Side-chain replacements in a minibinder against an RNA polymerase sigma factor

A leucine near the target's C-terminus lies where the first and third helices of a 64-residue minibinder converge. The target is an RNA polymerase sigma factor from the Terrabacteria group, possibly a single domain of it.

Target sequence: MDARAFTEQYRTIYQDLYRFALYTMRNPHDAEDAVSEAVLAGYTGMEGLRKDEAFKSWMFTITANVCRKKLRQQPPEPIDQVPEQPDDGPDAATALAVRQLFGQLPDEERVIVAMAVFGGYSSKEVGALLNLNPNTVRSKHKRALAKLAGQLKDVS

Starting binder: NKIKILAELLKFLQDEDITDEEKKEKIKEVVEEFGLSKEVVLFVVMIAGNPESYIDFVKEIFKK

The two are predicted to dock like this:
């Protein structure tokens, strides 16, 4: 893949990639850092990519692993101690509330759910991309969804 | 408050007496009426435990 192809492919996925990082990390600054690091890694390694249709899964994998590394290096803290982000669009207050619910999940559960929501990946695909046991991914995904459903009922 | 709307949509999507056609029409109606974003709607659909075809349906709503 060359630089022009990389730029064109990145334009098609960058919003979903950023949203993935935003819901995975504990604040927008760390999400921006994770995406910037992932884009640099992808751009540096782009000659190794043989199939353009693999670009999305390749970039999501890089970004997810950058996020997981950063989260392992941080103390556990609640998400949403960062001020509201007005550039989330017309649904900003609702999106912030949903991010707050995500913040109550353990880090690995948050990565798994964010991969499903923004990447469109099944638990089997998440397991393959992140080198995790797919049965463990499925179990954690189900548990995370149950927690989120209960929390949504509690705040309404 | 859109959170209350999401909770009501969740309850609707979990009702076993409501057909898939009715659930999908409700999703489209709520999205249009309240201006919900794709990530918010995907969130509710996923936590309701609906089949994977609902995720594809939501994505088609936001493609246009």
């Amino acid at each position: 893949m060359d630089a022009r192809a990389f730029t064109e492919q990145y334009r098609t996925i960058y919003q979903d990639l950023y949203r993935f990082a935003l819901y995975t990390m504990r604040n927008p600054h760390d999400a921006e850092d994770a995406v910037s690091e992932a884009v640099l890694a992808g751009y540096t390694g782009m000659e190794g990519l043989r199939k353009d249709e693999a670009f999305k899964s390749w970039m999501f994998t890089i970004t997810a692993n950058v996020c997981r590394k950063k989260l392992r290096q941080q103390p556990p803290e609640p998400i949403d101690q960062v001020p509201e982000q007005p550039d989330d669009g017309p649904d900003a207050a609702t999106a912030l509330a949903v991010r707050q619910l995500f913040g109550q999940l353990p880090d690995e559960e948050r990565v798994i759910v964010a991969m499903a929501v923004f990447g469109g990946y099944s638990s089997k695909e998440v397991g393959a991309l992140l080198n995790l046991n797919p049965n463990t991914v499925r179990s954690k995904h189900k548990r995370a969804l149950a927690k989120l459903a209960g929390q949504l009922k509690d705040v309404s | 408050n859109k959170i209350k709307i999401l909770a009501e949509l969740l309850k609707f999507l979990q009702d076993e007496d409501i057909t898939d056609e009715e659930k999908k029409e409700k999703i489209k109606e709520v999205v249009e009426e309240f201006g919900l974003s794709k990530e918010v709607v995907l969130f509710v659909v996923m936590i309701a435990g609906n089949p994977e075809s609902y995720i594809d349906f939501v994505k088609e709503i936001f493609k246009k």

That leucine, Leu152, belongs to a largely nonpolar helical surface, around which target Asp16, Arg19 and Asp91 form salt bridges with binder Lys38, Glu39 and Lys2, respectively. All structures and effects described here are computed, and none is confirmed by experiment. Each candidate is made from, and compared with, the best design so far, called the baseline. Replacements are always in the binder.

The first candidate has valine in place of Ile47, which in the binder's third helix rests against target Leu145, Leu148, Ala149 and Leu152. With this replacement, the predicted complex stays about as strong as before. Valine keeps only Leu148 and Ala149, suggesting that the longer reach of isoleucine adds little. The baseline is unchanged.

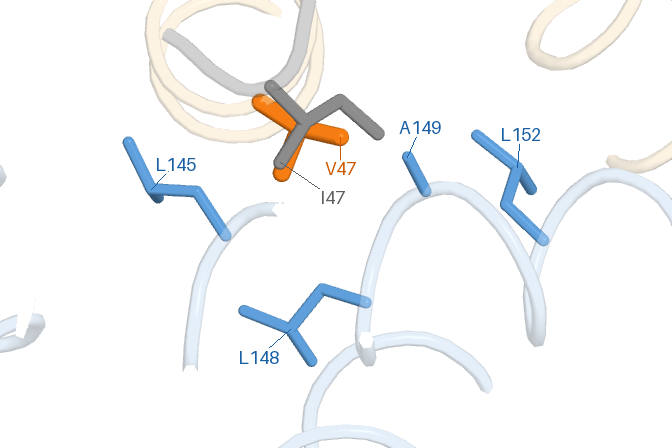
Valine (orange) in place of Ile47 (gray), with target Leu145, Leu148, Ala149 and Leu152 in blue. Dashes in these pictures mark polar contacts in a single prediction; a bond that most other predictions lack is treated as absent in the text.

Next comes aspartate in place of Ala7, a first-helix residue that only grazes target Leu152 and Ser156. The predicted binding outcome, set against the baseline, is a wash. Aspartate settles against Ser156, as does binder Ile3, but these contacts at the chain's end apparently bring little, and alanine stays.

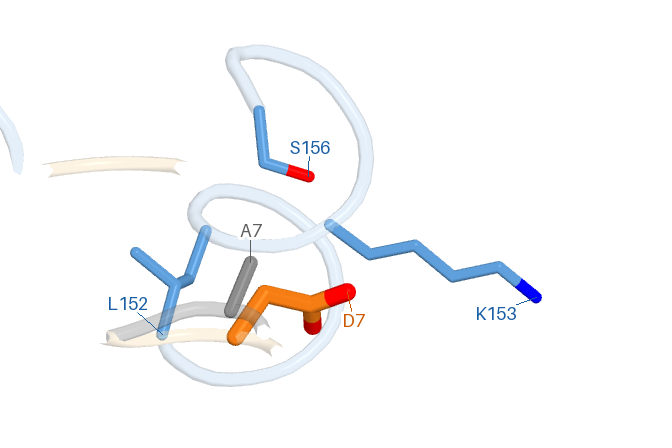
Aspartate in place of Ala7, with target Leu152, Lys153 and Ser156.

Leucine in place of Ile3 alters a first-helix contact with target Ala97 and Val155. As a result, computed affinity roughly holds. Leucine retains both partners and also reaches Leu152, so either aliphatic shape seems acceptable. The baseline keeps isoleucine.

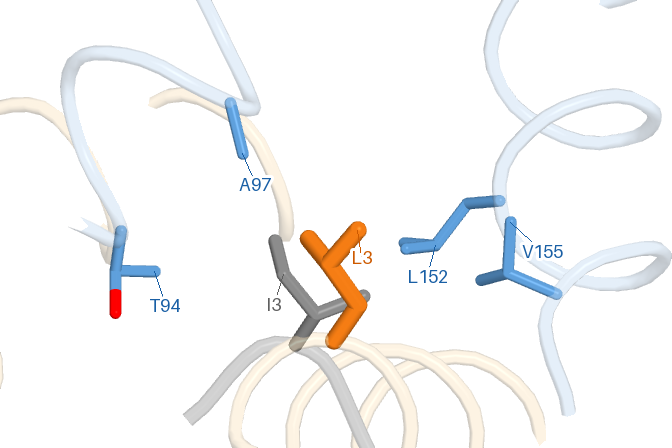
Leucine in place of Ile3, with target Ala97, Leu152 and Val155.

Arginine in place of Glu39 reverses the charge of a third-helix residue that pairs with target Arg19 and leans on Phe118. The modelled effect is a looser hold on the target. No reliable bound arrangement emerges, but trading a salt bridge for two facing positive charges is a plausible cause.

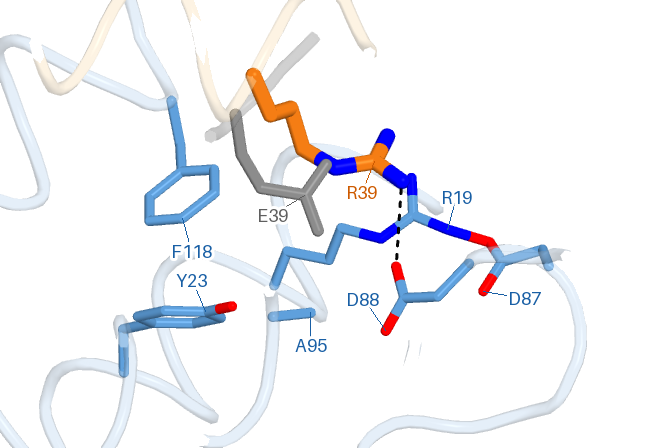
Arginine in place of Glu39, with target Arg19, Tyr23 and Phe118.

Another candidate carries arginine in place of Leu6, which meets target Leu152 from the first helix. Introducing it lowers predicted affinity sharply. The binder's position becomes uncertain; the likely difficulty is the cost of stripping water from a charged group in a nonpolar contact.

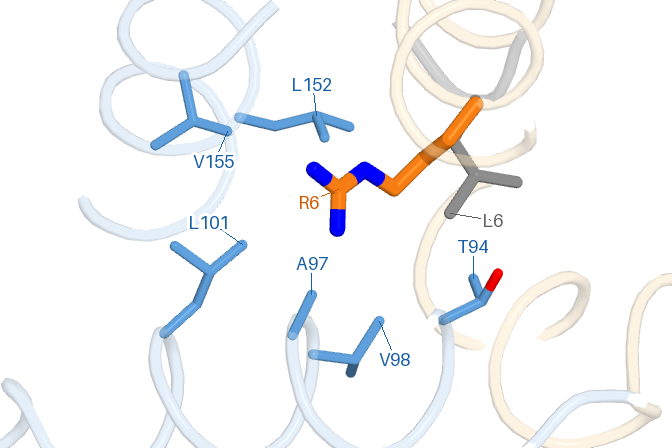
Arginine in place of Leu6, overlaid on the earlier design's pose, with target Thr94, Val98 and Leu152.

Leucine in place of both Lys4 and Ala7 comes together with histidine in place of Lys59, in the fourth helix. The original residues only brush the target: Lys4 at Ser156, Ala7 at Leu152 and Ser156, and Lys59 at Gly120. Owing to these replacements, the modelled complex weakens. Its geometry is unreliable, the faint original contacts do not explain the loss, and no single replacement can be blamed.

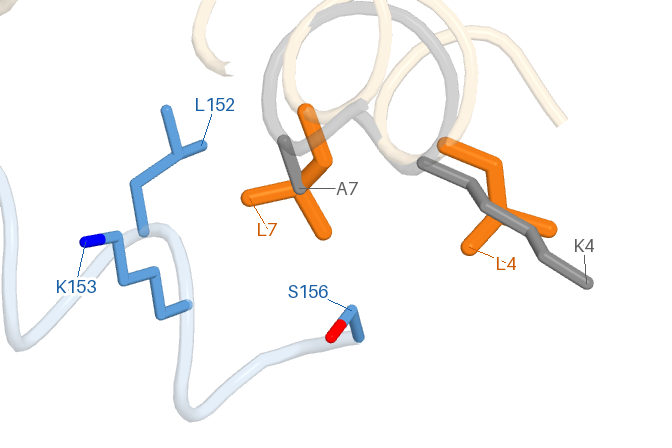
Leucines in place of Lys4 and Ala7, with target Leu152, Lys153 and Ser156.

The next combination is methionine in place of Leu6, lysine in place of Ala7 and phenylalanine in place of Ile47. All three original residues border target Leu152, Ala7 only lightly. Relative to the baseline, the computed binding outcome is a large loss. The binder cannot be placed with confidence. An aromatic ring at position 47 might crowd the target helix, but the three effects are not separated here.

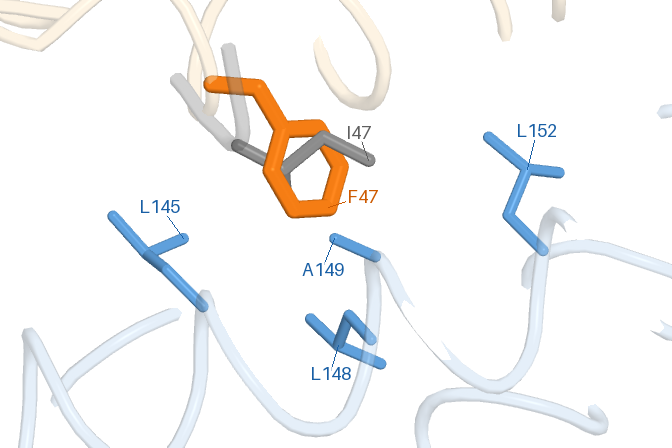
Phenylalanine in place of Ile47, with target Leu145, Leu148, Ala149 and Leu152.

Lysine in place of Ile47 changes only the residue facing target Leu145, Leu148, Ala149 and Leu152. As a result, expected affinity decreases steeply. There is no dependable structure to inspect, but these nonpolar side chains offer an amine no partner, which could explain why valine is tolerated and lysine is not.

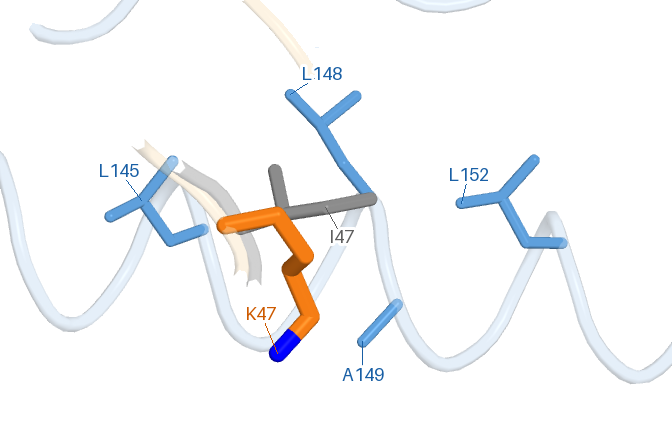
Lysine in place of Ile47, with target Leu145, Leu148, Ala149 and Leu152.

In the first helix, phenylalanine in place of Leu10 enlarges a residue lying against target Ala149 and Leu152. The predicted effect on the binder's grip is a loosening. The new contacts are uncertain, though a rigid ring may fit this helix face less well than leucine does.

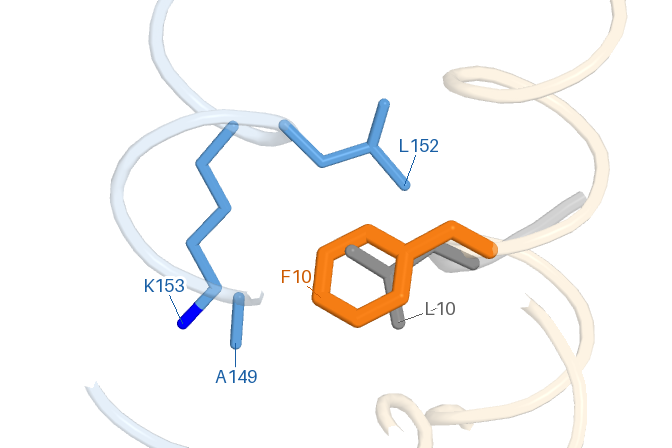
Phenylalanine in place of Leu10, with target Ala149, Leu152 and Lys153.

Tryptophan in place of Leu6 revisits that residue's contact with target Leu152. Introducing the indole lowers the binder's computed affinity and leaves its placement unresolved. Since arginine also fares poorly here, the position probably needs modest size as well as nonpolar character.

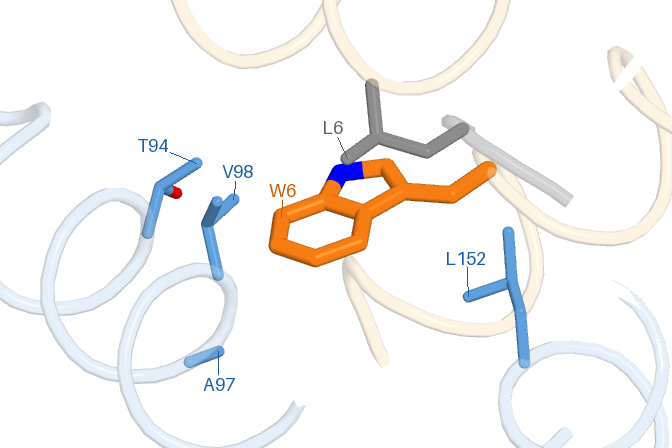
Tryptophan in place of Leu6, with target Thr94, Ala97, Val98 and Leu152.

A further candidate combines phenylalanine in place of Val40, histidine in place of Ile47 and isoleucine in place of Lys59. Val40, in the third helix, touches target Thr94, Ile47 covers the patch around target Leu148, and Lys59 skims target Gly120. Owing to this set, the predicted complex weakens greatly. No trustworthy arrangement results. Bulk at position 40 and polarity at position 47 are both possible causes, neither of them isolated.

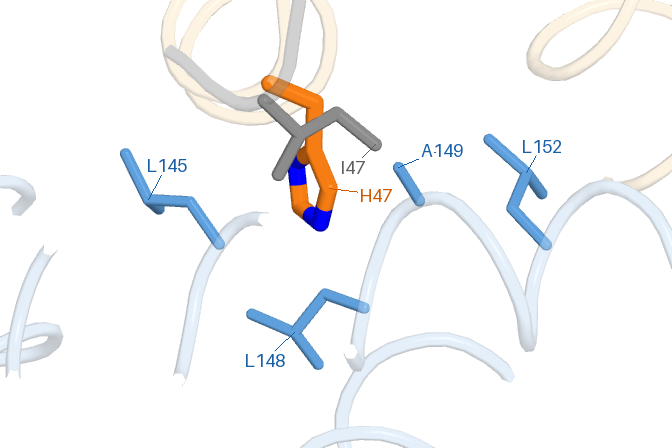
Histidine in place of Ile47, overlaid on the earlier design's pose, with target Leu145, Leu148 and Leu152.

Isoleucine in place of Met46 shortens a third-helix side chain that spans target Ala116, Val117 and Leu145. Compared with the baseline, the modelled binding outcome is about even. Only the Val117 contact remains, which implies that methionine's length is dispensable. The replacement is not adopted.

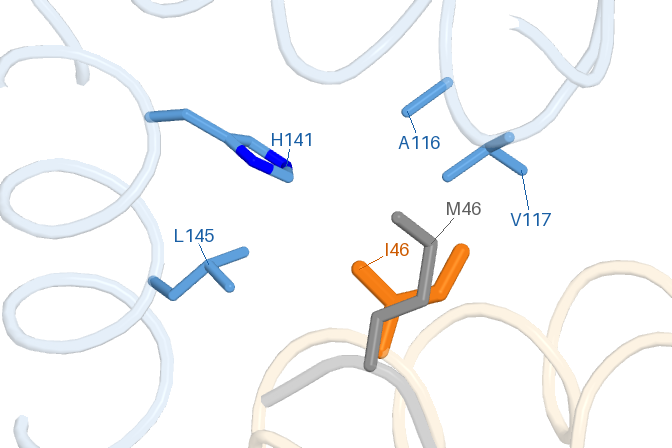
Isoleucine in place of Met46, with target Ala116, Val117 and Leu145.

Asparagine in place of Glu39 puts a neutral amide where the acid meets target Arg19 and Phe118. As a result, predicted affinity decreases. The bound geometry is in doubt, but the loss suggests that removing the salt bridge is costly even without adding repulsion.

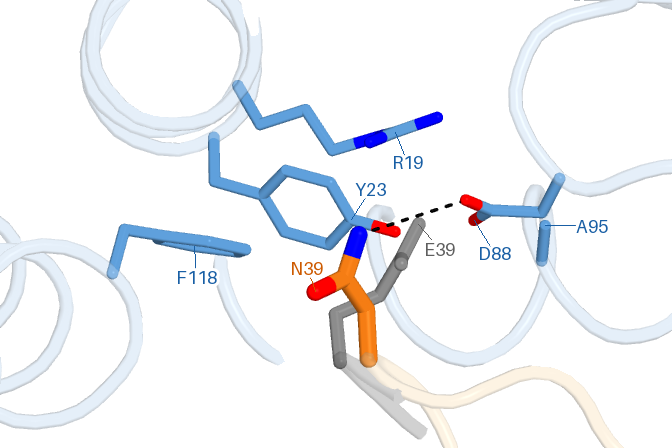
Asparagine in place of Glu39, with target Arg19, Tyr23 and Phe118.

Lysine in place of Ala7 now appears alone, at the position lying just within reach of target Leu152 and Ser156. The computed effect is a much tighter hold, and this candidate becomes the baseline. The lysine lies along target Leu152 and Lys153 and hydrogen-bonds to the backbone of Lys153 and Val155. Binder Ile3 gains target Leu152, while binder Ile47 lets go of Leu145. The amine probably caps carbonyls exposed at the end of the target helix, which alanine and aspartate cannot do. The earlier loss with this lysine therefore points to the accompanying replacements at positions 6 and 47.

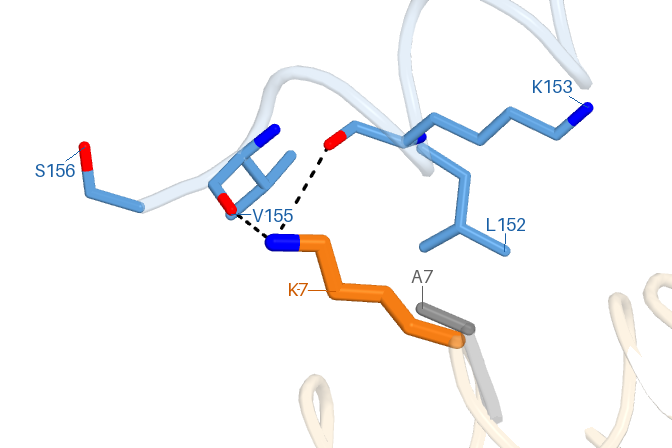
Lysine in place of Ala7, with target Leu152, Lys153, Val155 and Ser156.

With Lys7 retained, valine in place of Met46 again alters the contact with target Ala116, Val117 and Leu145. Introducing it raises predicted affinity, and it joins the baseline. Valine touches only Val117, but in the fourth helix binder Ile55 now meets target Gly120, and binder Lys59 forms a salt bridge with target Asp16. The smaller residue may let that helix settle closer. Isoleucine, which makes no clear difference, is slightly larger and is assessed only without Lys7.

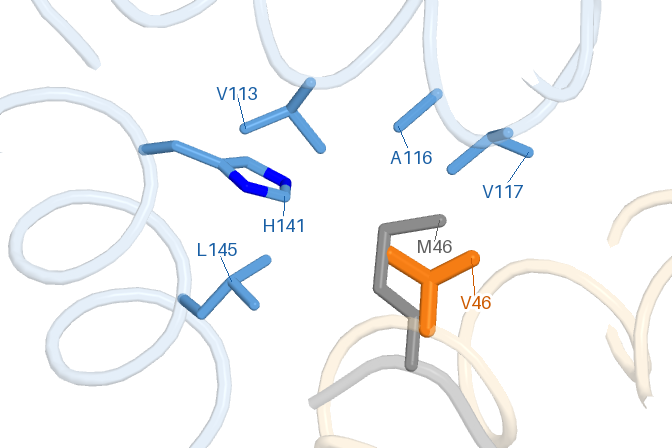
Valine in place of Met46, with target Ala116, Val117 and Leu145.

Aspartate in place of Glu39, phenylalanine in place of Leu42 and valine in place of Ile47 all fall in the third helix. In this baseline, Glu39 pairs with target Arg19, hydrogen-bonds to Tyr23 and touches Ala95 and Phe118; Leu42 grazes target Val117, and Ile47 rests on target Leu148 and Ala149. The expected binding outcome is a heavy loss against the baseline. Aspartate keeps the salt bridge but gives up the hydrogen bond and Ala95, while the other two positions keep their contacts. The shorter acid is thus a reasonable suspect, though it is not tested alone.

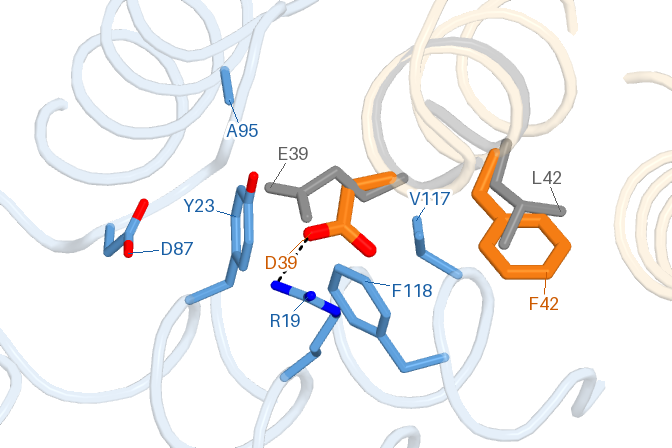
Aspartate in place of Glu39 and phenylalanine in place of Leu42, with target Arg19, Tyr23, Val117 and Phe118.

Alanine in place of Val40 trims a residue now seated on target Thr94 and Ala95. As a result, modelled affinity decreases greatly. Alanine scarcely reaches target Asp91, Thr94 and Val98. Although binder Ile3 gains Thr94, binder Leu6 loses Leu152, and binder Glu39 loses Ala95 and its hydrogen bond to Tyr23. Valine seems to fill a space that keeps neighbouring contacts aligned.

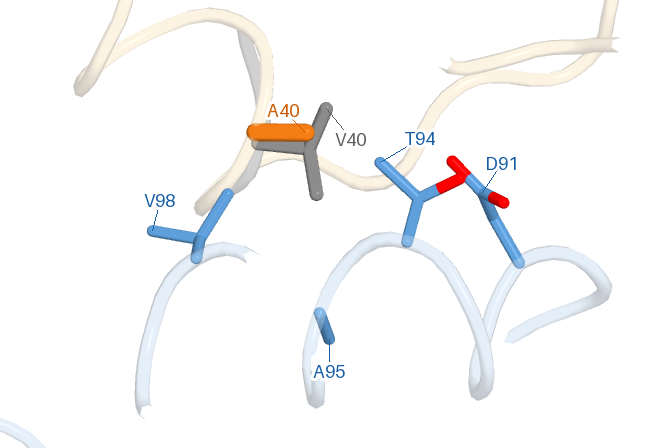
Alanine in place of Val40, with target Asp91, Thr94, Ala95 and Val98.

Leucine in place of Ile3 returns alongside glutamate in place of Gln14 and threonine in place of Phe43. Ile3 touches target Ala97, Leu152 and Val155; Gln14, in the first helix, hydrogen-bonds to target Lys153; and Phe43, in the third, sits among target Val98, Leu101, Phe102 and Leu148. The predicted effect is a tighter hold, and all three enter the baseline. Glu14 forms a salt bridge with Lys153, Thr43 keeps Val98 and Phe102, and Leu3 keeps Ala97 and Val155. Binder Lys4 gains target Ser156, while binder Lys7 no longer presses on Leu152 or Val155. The new charge pair may outweigh the reduced packing, but the gain can be credited only to the set.

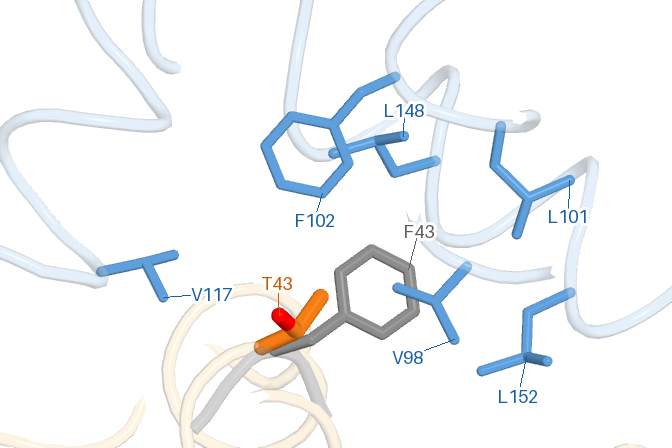
Threonine in place of Phe43, with target Val98, Leu101, Phe102 and Leu148.

Proline in place of Ser37 changes the loop before the third helix, where the serine backbone hydrogen-bonds to target Asp91. Introducing proline lowers computed affinity by a wide margin. The ring still touches Asp91, but the hydrogen bond disappears, and binder Leu6 loses target Thr94. Proline has no backbone amide hydrogen to donate, which likely accounts for the loss.

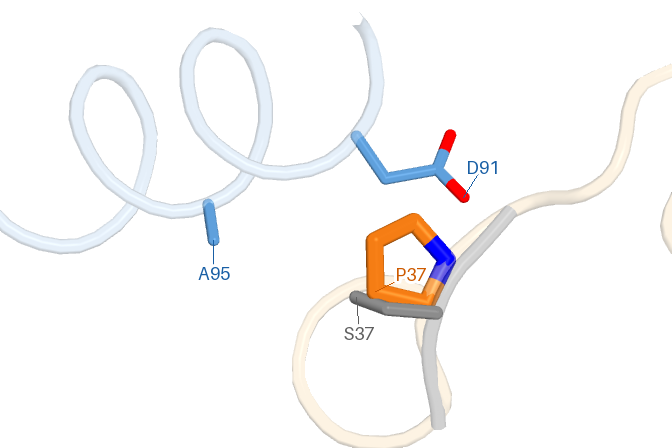
Proline in place of Ser37, with target Asp91 and Ala95.

The best design overall carries Leu3, Lys7, Glu14, Thr43 and Val46. It is predicted to bind far better than the starting binder, and its interface is modelled with confidence.

Final binder: NKLKILKELLKFLEDEDITDEEKKEKIKEVVEEFGLSKEVVLTVVVIAGNPESYIDFVKEIFKK

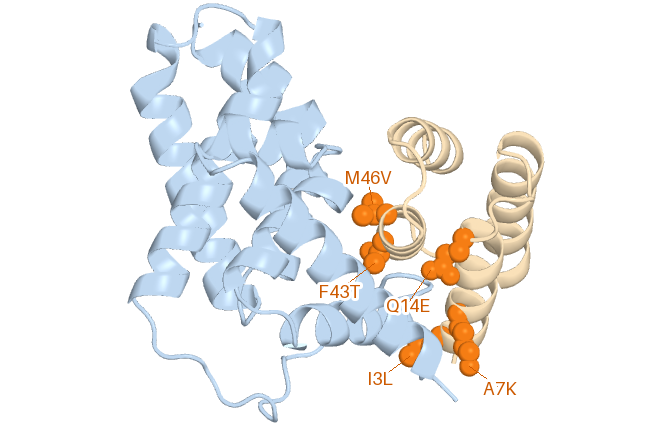
The whole final complex, with the target pale blue, the binder pale orange and the side chains that differ from the start as orange spheres.

Against this target, the predictions favor moderate aliphatic side chains framed by well-placed polar ones. Binder positions 6 and 10 suit leucine against target Leu152, position 3 accepts leucine or isoleucine, and position 47 accepts isoleucine or valine against target Leu148 and Ala149. Valine is favored at position 40, over target Thr94 and Ala95, and at position 46, beside target Val117. Position 43 need not be aromatic, at least alongside Leu3 and Glu14.

Among polar contacts, the predictions favor lysine at position 7 for the backbone of target Lys153 and Val155, glutamate at 39 for target Arg19 and Tyr23, and a free backbone amide at 37 for target Asp91. Salt bridges from binder Glu14 to target Lys153, binder Lys2 to target Asp91, and binder Lys38 and Lys59 to target Asp16 complete the modelled rim, though none is tested alone. The predictions disfavor positive charge at positions 6, 39 and 47, aromatic bulk at 6 and 10, a neutral amide at 39, alanine at 40 and proline at 37.